The binder covered one face of a DUF6894 family protein from the Sinorhizobium/Ensifer group, where a helix lies alongside strands and loops to form a hydrophobic patch bordered by charged side chains.

Target sequence: MRRYLFNIYAAGVVSRDEVGRKYPSDGPAVAYGQRIVDELTKDDDYRDAVIDVITASGRLVARLISSEAPLVYHVGQPTRQVSLH

Starting binder, a 122-residue nanobody: EVQLVESGGGVVQPGGSLRLSCAASGFFFRIAPMYWYRQAAGIERELIASIFLGDDTNYVDSVKGRFTISRDNSENTMYLQMNSLRAEDTGLYYCARPESVLSDDPDDVAYWGQGTLVTVSS

Structure prediction before any mutation:
Amino acid sequence: MRRYLFNIYAAGVVSRDEVGRKYPSDGPAVAYGQRIVDELTKDDDYRDAVIDVITASGRLVARLISSEAPLVYHVGQPTRQVSLH
Amino acid sequence: EVQLVESGGGVVQPGGSLRLSCAASGFFFRIAPMYWYRQAAGIERELIASIFLGDDTNYVDSVKGRFTISRDNSENTMYLQMNSLRAEDTGLYYCARPESVLSDDPDDVAYWGQGTLVTVSS
């Protein structure tokens, strides 16, 4: 069993994992991180969320984004200003 | 700042129903494990229901089939539907979450609401 930390970067906020979870290998840890980022990005406010899966020794195992590309509007328009006045 | 605010407590007769709410703010609610505890007079707080990522739930035997934990991620609100209430369900009900939203250890509870009182009496 190895301890993995899951740091969340969303909406300009950093949430550092100080506790972590134990997994027998990298694969299950990455799978859990992917579940978290996929759930978090269902909220449009967090559509750009990133999760770093890190070993307790500090080695970056994976940097995860949503497994489904969220539907986004193209940059050329300021945005909520369409509803918008 | 993490905030948890319970509401929905009241006085009901045996066999009655209540729905408790826990309004949450200051954390990634959608991914957090969340808990309901209750405390009867003179007794330590008792975990009664849990909800986890993917809305997996767990209950203590004394409330199974009568209580239902749920949440609405769009409203950042957790619920406890309490049916078939009994006198022994009387107590102060708390919502809670662990210190880390990524923890699945119920011994890691660090944030508590103020509690909402449920009284079951004839």

Numbering runs sequentially along each chain, not by an antibody scheme. Every mutation was made in the binder, on the best design so far, called the parent sequence. All structures and outcomes were computed, not measured in the lab.

## Trial 1: F28L+R30Y

In CDR1, F28 rested against target I8, A10, L40 and Y46, while R30 touched target K42 and D43 and formed a salt bridge with E39. Under this variant, the predicted interaction was strongly disfavoured. No reliable binding geometry emerged, so neither mutation could be singled out.

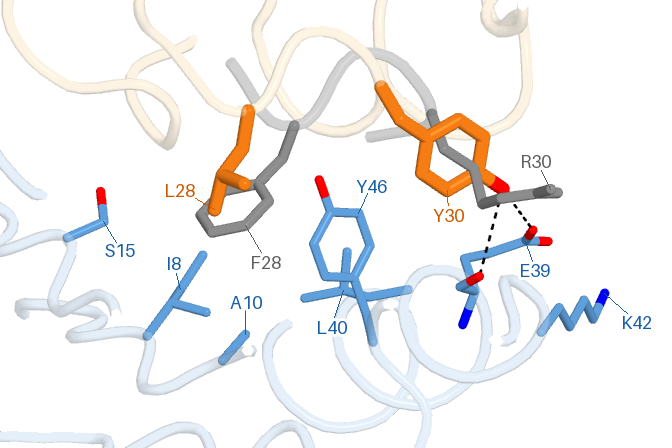
F28L+R30Y near target I8, L40, Y46 and E39, with old side chains gray, new ones orange and target residues blue. Only one of the repeated predictions is pictured each time, with dashes for its possible hydrogen bonds; the text counts only contacts that most of the models share.

## Trial 2: L102T

L102, in CDR3, contacted target F6, D17 and I36. The predicted effect of L102T was stronger binding, and it entered the parent sequence. Threonine kept the F6 and I36 contacts and hydrogen-bonded to target D17, with a backbone hydrogen bond to target R21. Binder S100 also bonded to D17, and binder L53 reached target Y32. Offering both a methyl and a hydroxyl probably suited this partly polar site.

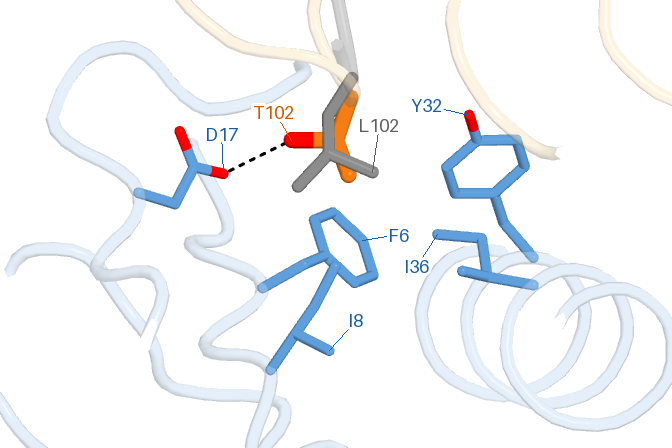
L102T among target F6, D17 and I36.

## Trial 3: R30Y+T102Y

R30 paired with target E39, and T102 linked target F6, I36 and D17. Predicted binding after the two substitutions was much weaker. The nanobody could not be placed with confidence. Losing the salt bridge or crowding the threonine's site might each have contributed.

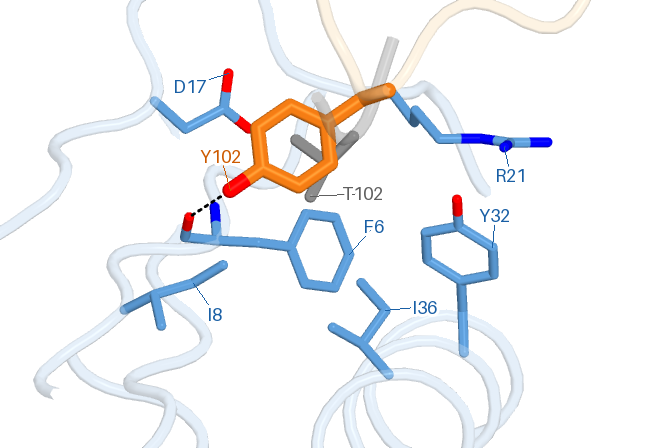
T102Y beside target F6, D17, Y32 and I36.

## Trial 4: T102L+D104T

T102 hydrogen-bonded to target D17, and nearby D104 made a salt bridge with target R21. With this pair, the modelled interaction was heavily disfavoured. Leucine still packed but lacked the hydrogen bond, T104 only grazed R21, and binder S100 lost its bond to D17. The combined polar losses were a plausible cause.

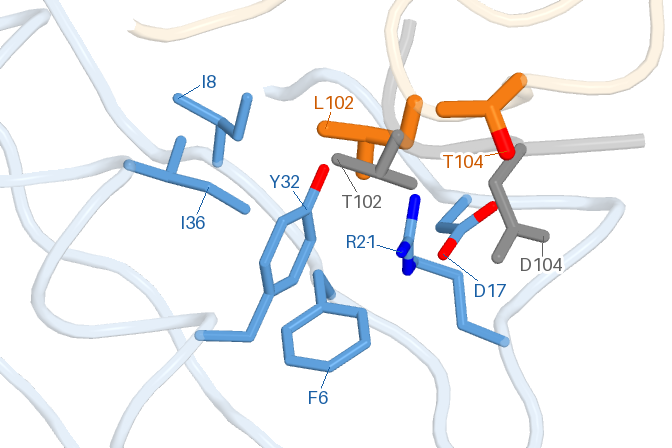
T102L+D104T with target F6, D17, R21 and I36.

## Trial 5: L53D+T102W

L53, in CDR2, lay along the target helix at Y32, R35, I36 and E39, sharing I36 with T102. The expected effect was far weaker binding. D53 formed a salt bridge with R35 but left Y32 and E39. W102 touched more of the target, including I8, yet both hydrogen bonds to target D17 disappeared. The new contacts apparently did not repay those losses.

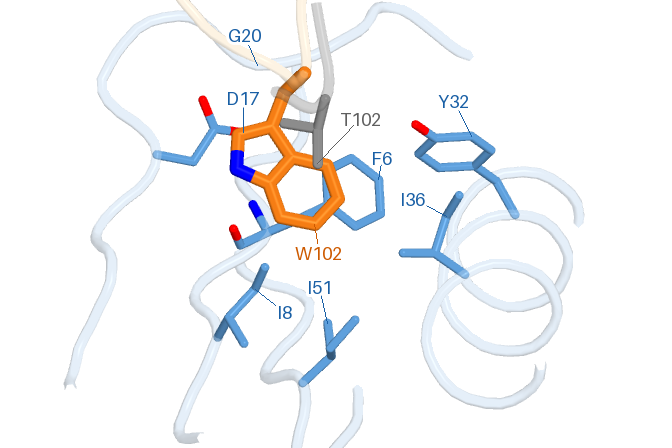
T102W among target F6, I8, D17, Y32 and I36.

## Trial 6: F28W

F28 sat among target I8, A10, S15, L40 and Y46. Computed binding after F28W was weaker. Tryptophan retained all those neighbours and added target V13, while binder E99 lost touch with target V19. The contacts did not clearly explain the result, though the larger ring may have fitted less comfortably.

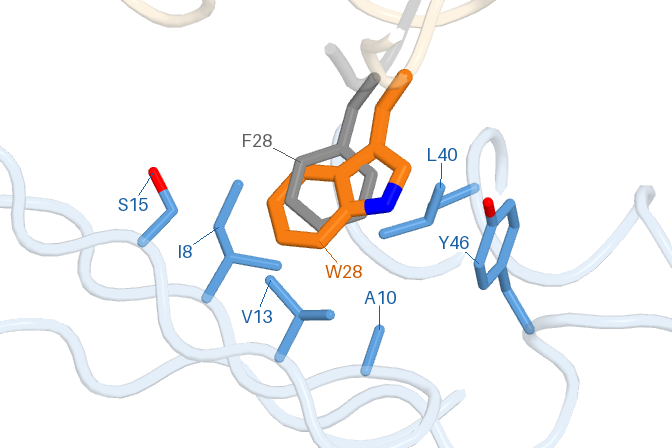
F28W against target I8, V13, L40 and Y46.

## Trial 7: F28I+D104E

F28 spanned the gap from the target's strands to its helix, and D104 paired with target R21. Under these mutations, the predicted interaction was disfavoured. E104 preserved the salt bridge, but I28 reached only target L40 and Y46. That made the lost strand contacts the likelier cause, although this trial did not separate the two.

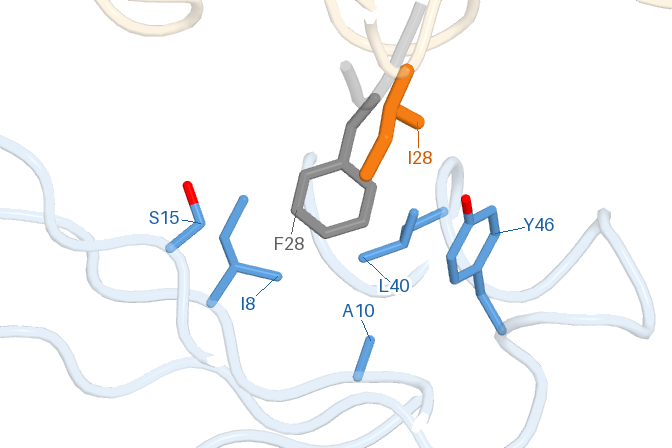
F28I near target I8, A10, S15, L40 and Y46.

## Trial 8: D104N

D104 had a single partner, the positively charged target R21. The expected effect of D104N was that binding became neither stronger nor weaker, and the parent sequence kept aspartate. Asparagine stayed against R21 without a salt bridge, suggesting that this charge pair contributed little.

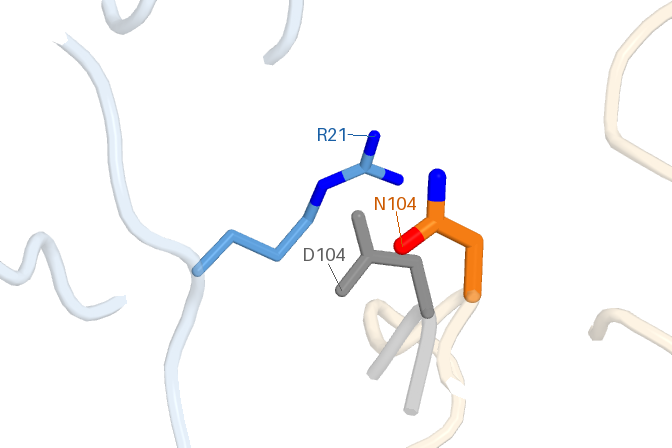
D104N next to target R21.

## Trial 9: F28T+T102K

F28 covered the patch around target I8 and L40, while T102 sat by target F6, D17 and I36. Modelled binding afterwards was much weaker. There was no dependable structure to inspect, but removing an aromatic ring and putting a long, charged side chain in a partly hydrophobic site could both have been costly.

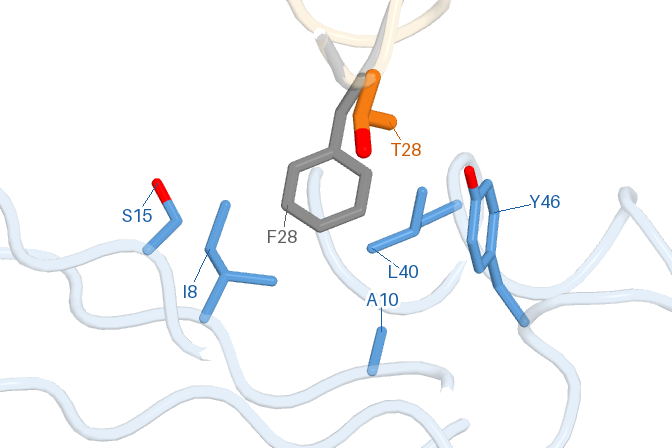
F28T, overlaid on the parent sequence's pose, with target I8, L40 and Y46.

## Trial 10: L53K

L53 leaned on target Y32, R35, I36 and E39. With lysine there, the computed interaction was strongly disfavoured. K53 kept only I36. Binder T102 gained a backbone hydrogen bond to Y32 but lost its own I36 contact. Poorer packing and a positive charge near R35 were both plausible reasons.

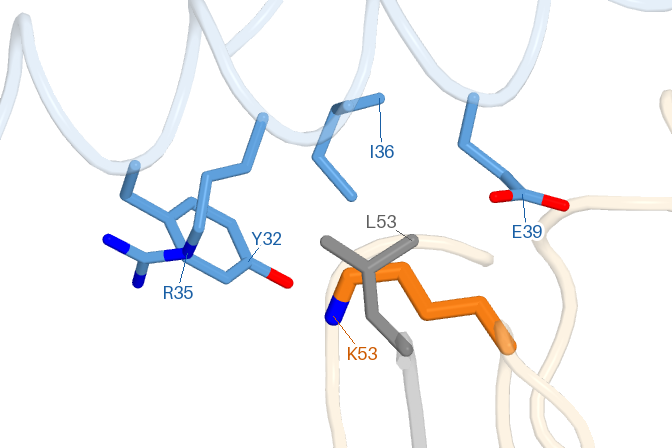
L53K facing target Y32, R35, I36 and E39.

## Trial 11: F52L+G54E

In CDR2, F52 had no consistent target contact, and G54 just brushed target R35. The expected effect was stronger binding, and both mutations joined the parent sequence. E54 formed a salt bridge with R35, while L52 stayed out of the interface. Binder T102 gained a backbone hydrogen bond to target Y32, and binder R30 left target L40. The new charge pair was the simplest explanation, but neither mutation was tested alone.

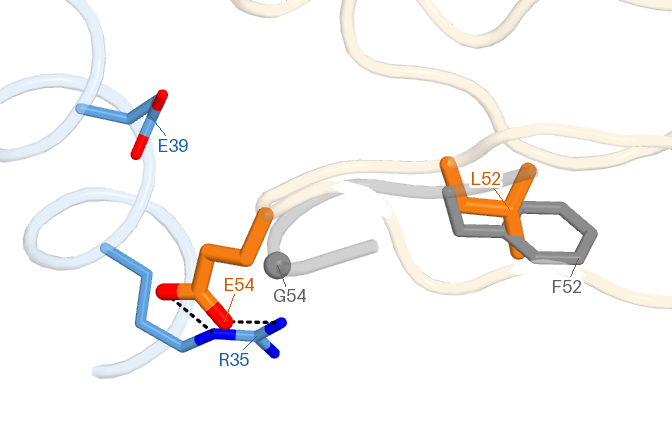
F52L+G54E with target R35 and E39.

## Trial 12: E99R+A110D

In CDR3, E99 touched target V19, and A110 made no lasting contact. Predicted binding after this pair was about the same, so neither was kept. R99 still touched V19 and D110 found no target partner, consistent with a largely unchanged interface.

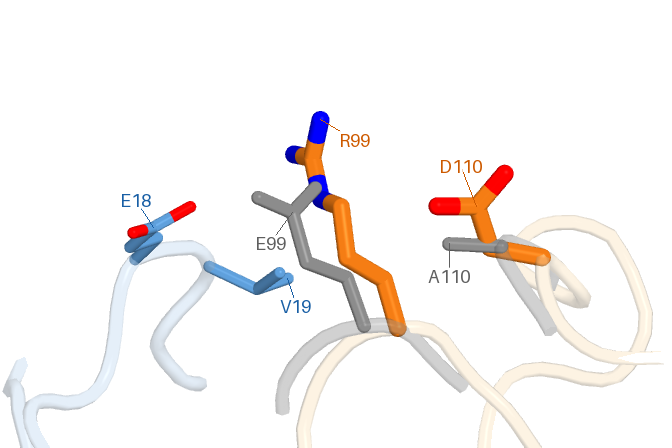
E99R+A110D with target E18 and V19.

## Trial 13: T102L

T102 still contacted target F6 and I36 and hydrogen-bonded to D17. Under this reversion, the modelled interaction was disfavoured. Leucine kept the packing and the backbone bond to target Y32 but could not hydrogen-bond to D17. Together with trial 2, this pointed to the value of the hydroxyl.

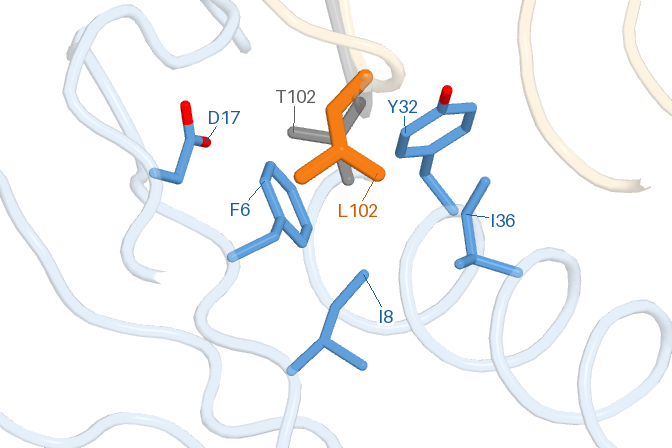
T102L among target F6, D17, Y32 and I36.

## Trial 14: P33S+E99R

P33, in CDR1, had no regular target partner, and E99 lay against target V19. The predicted effect was tighter binding, and both mutations were carried forward. R99 kept V19 and now formed a salt bridge with target E18, while S33 remained out of contact. Since E99R had made no such bridge in trial 12, it could not take sole credit. Serine may have let the loops settle differently, or A110D may have masked a benefit earlier.

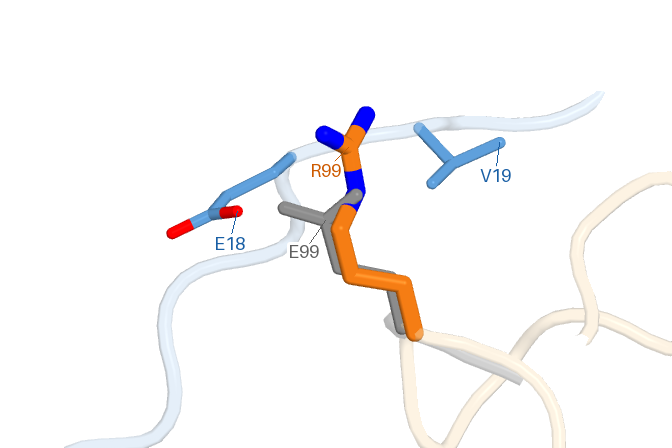
E99R beside target E18 and V19.

## Trial 15: L53G

L53 was still seated on target Y32, R35, I36 and E39. Computed binding after L53G was far weaker. Glycine held none of these contacts, and binder T102 lost its packing against target F6 and I36. Although a few contacts appeared elsewhere, this suggested that leucine both gripped the helix and helped position CDR3.

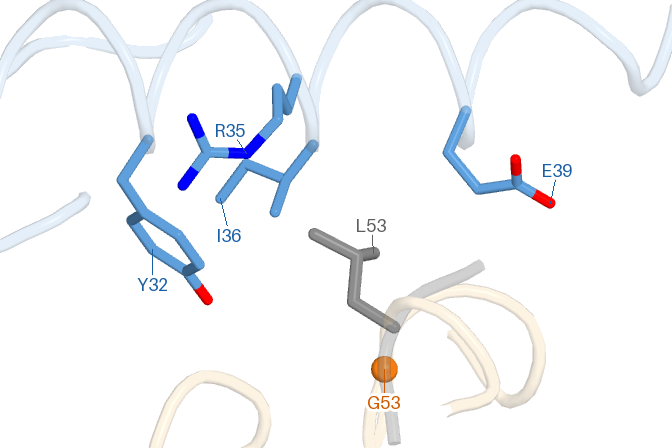
L53G opposite target Y32, R35, I36 and E39.

## Trial 16: F28I

F28 now touched target I8, A10, V13, S15, L40 and Y46. With F28I alone, the predicted interaction was disfavoured. Isoleucine again reached only L40 and Y46, and binder R99 lost its salt bridge to target E18. The shorter, branched side chain probably could not extend to the strands.

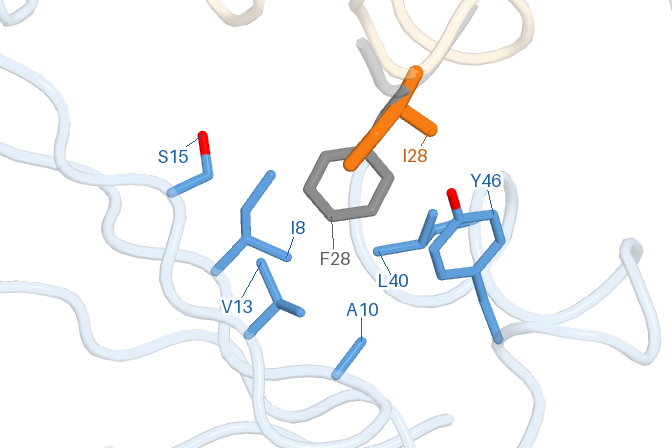
F28I with target I8, A10, V13, S15, L40 and Y46.

## What this target wants

The best design carried P33S+F52L+G54E+E99R+L102T. It had a confidently modelled interface and was predicted to bind far better than the start.

Final sequence: EVQLVESGGGVVQPGGSLRLSCAASGFFFRIASMYWYRQAAGIERELIASILLEDDTNYVDSVKGRFTISRDNSENTMYLQMNSLRAEDTGLYYCARPRSVTSDDPDDVAYWGQGTLVTVSS

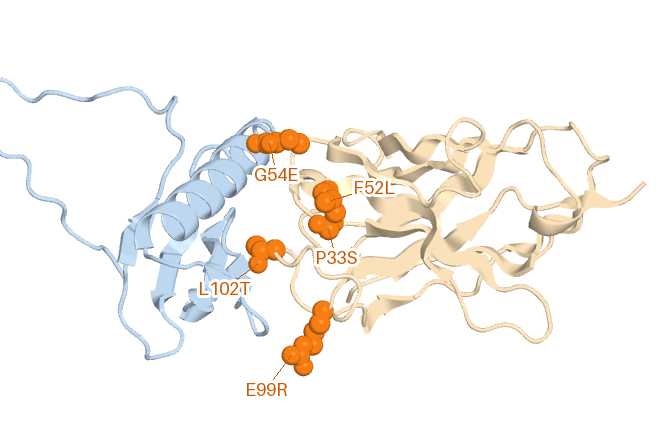
The final complex, with the target pale blue, the binder pale orange and side chains that differ from the start as orange spheres.

The predictions favoured three anchors on the binder. Position 28 did best with phenylalanine bridging the target's strands and helix, and position 53 with leucine against the helix. Position 102 preferred a small threonine that could pack against target F6 and I36 while hydrogen-bonding to D17. Binder I31 and S100 also made contacts but were never varied.

Around that core, the favoured design matched charges: binder R30, E54, R99 and D104 paired with target E39, R35, E18 and R21, respectively. The first three were never changed in isolation, and the charge at 104 appeared dispensable.

The predictions argued against smaller or larger side chains at 28, lysine or glycine at 53, and leucine at 102. Tyrosine at 30, aspartate at 53 and aromatics or lysine at 102 also fared poorly, though only in double mutants. As both tryptophan variants showed, touching more target residues did not guarantee better predicted binding.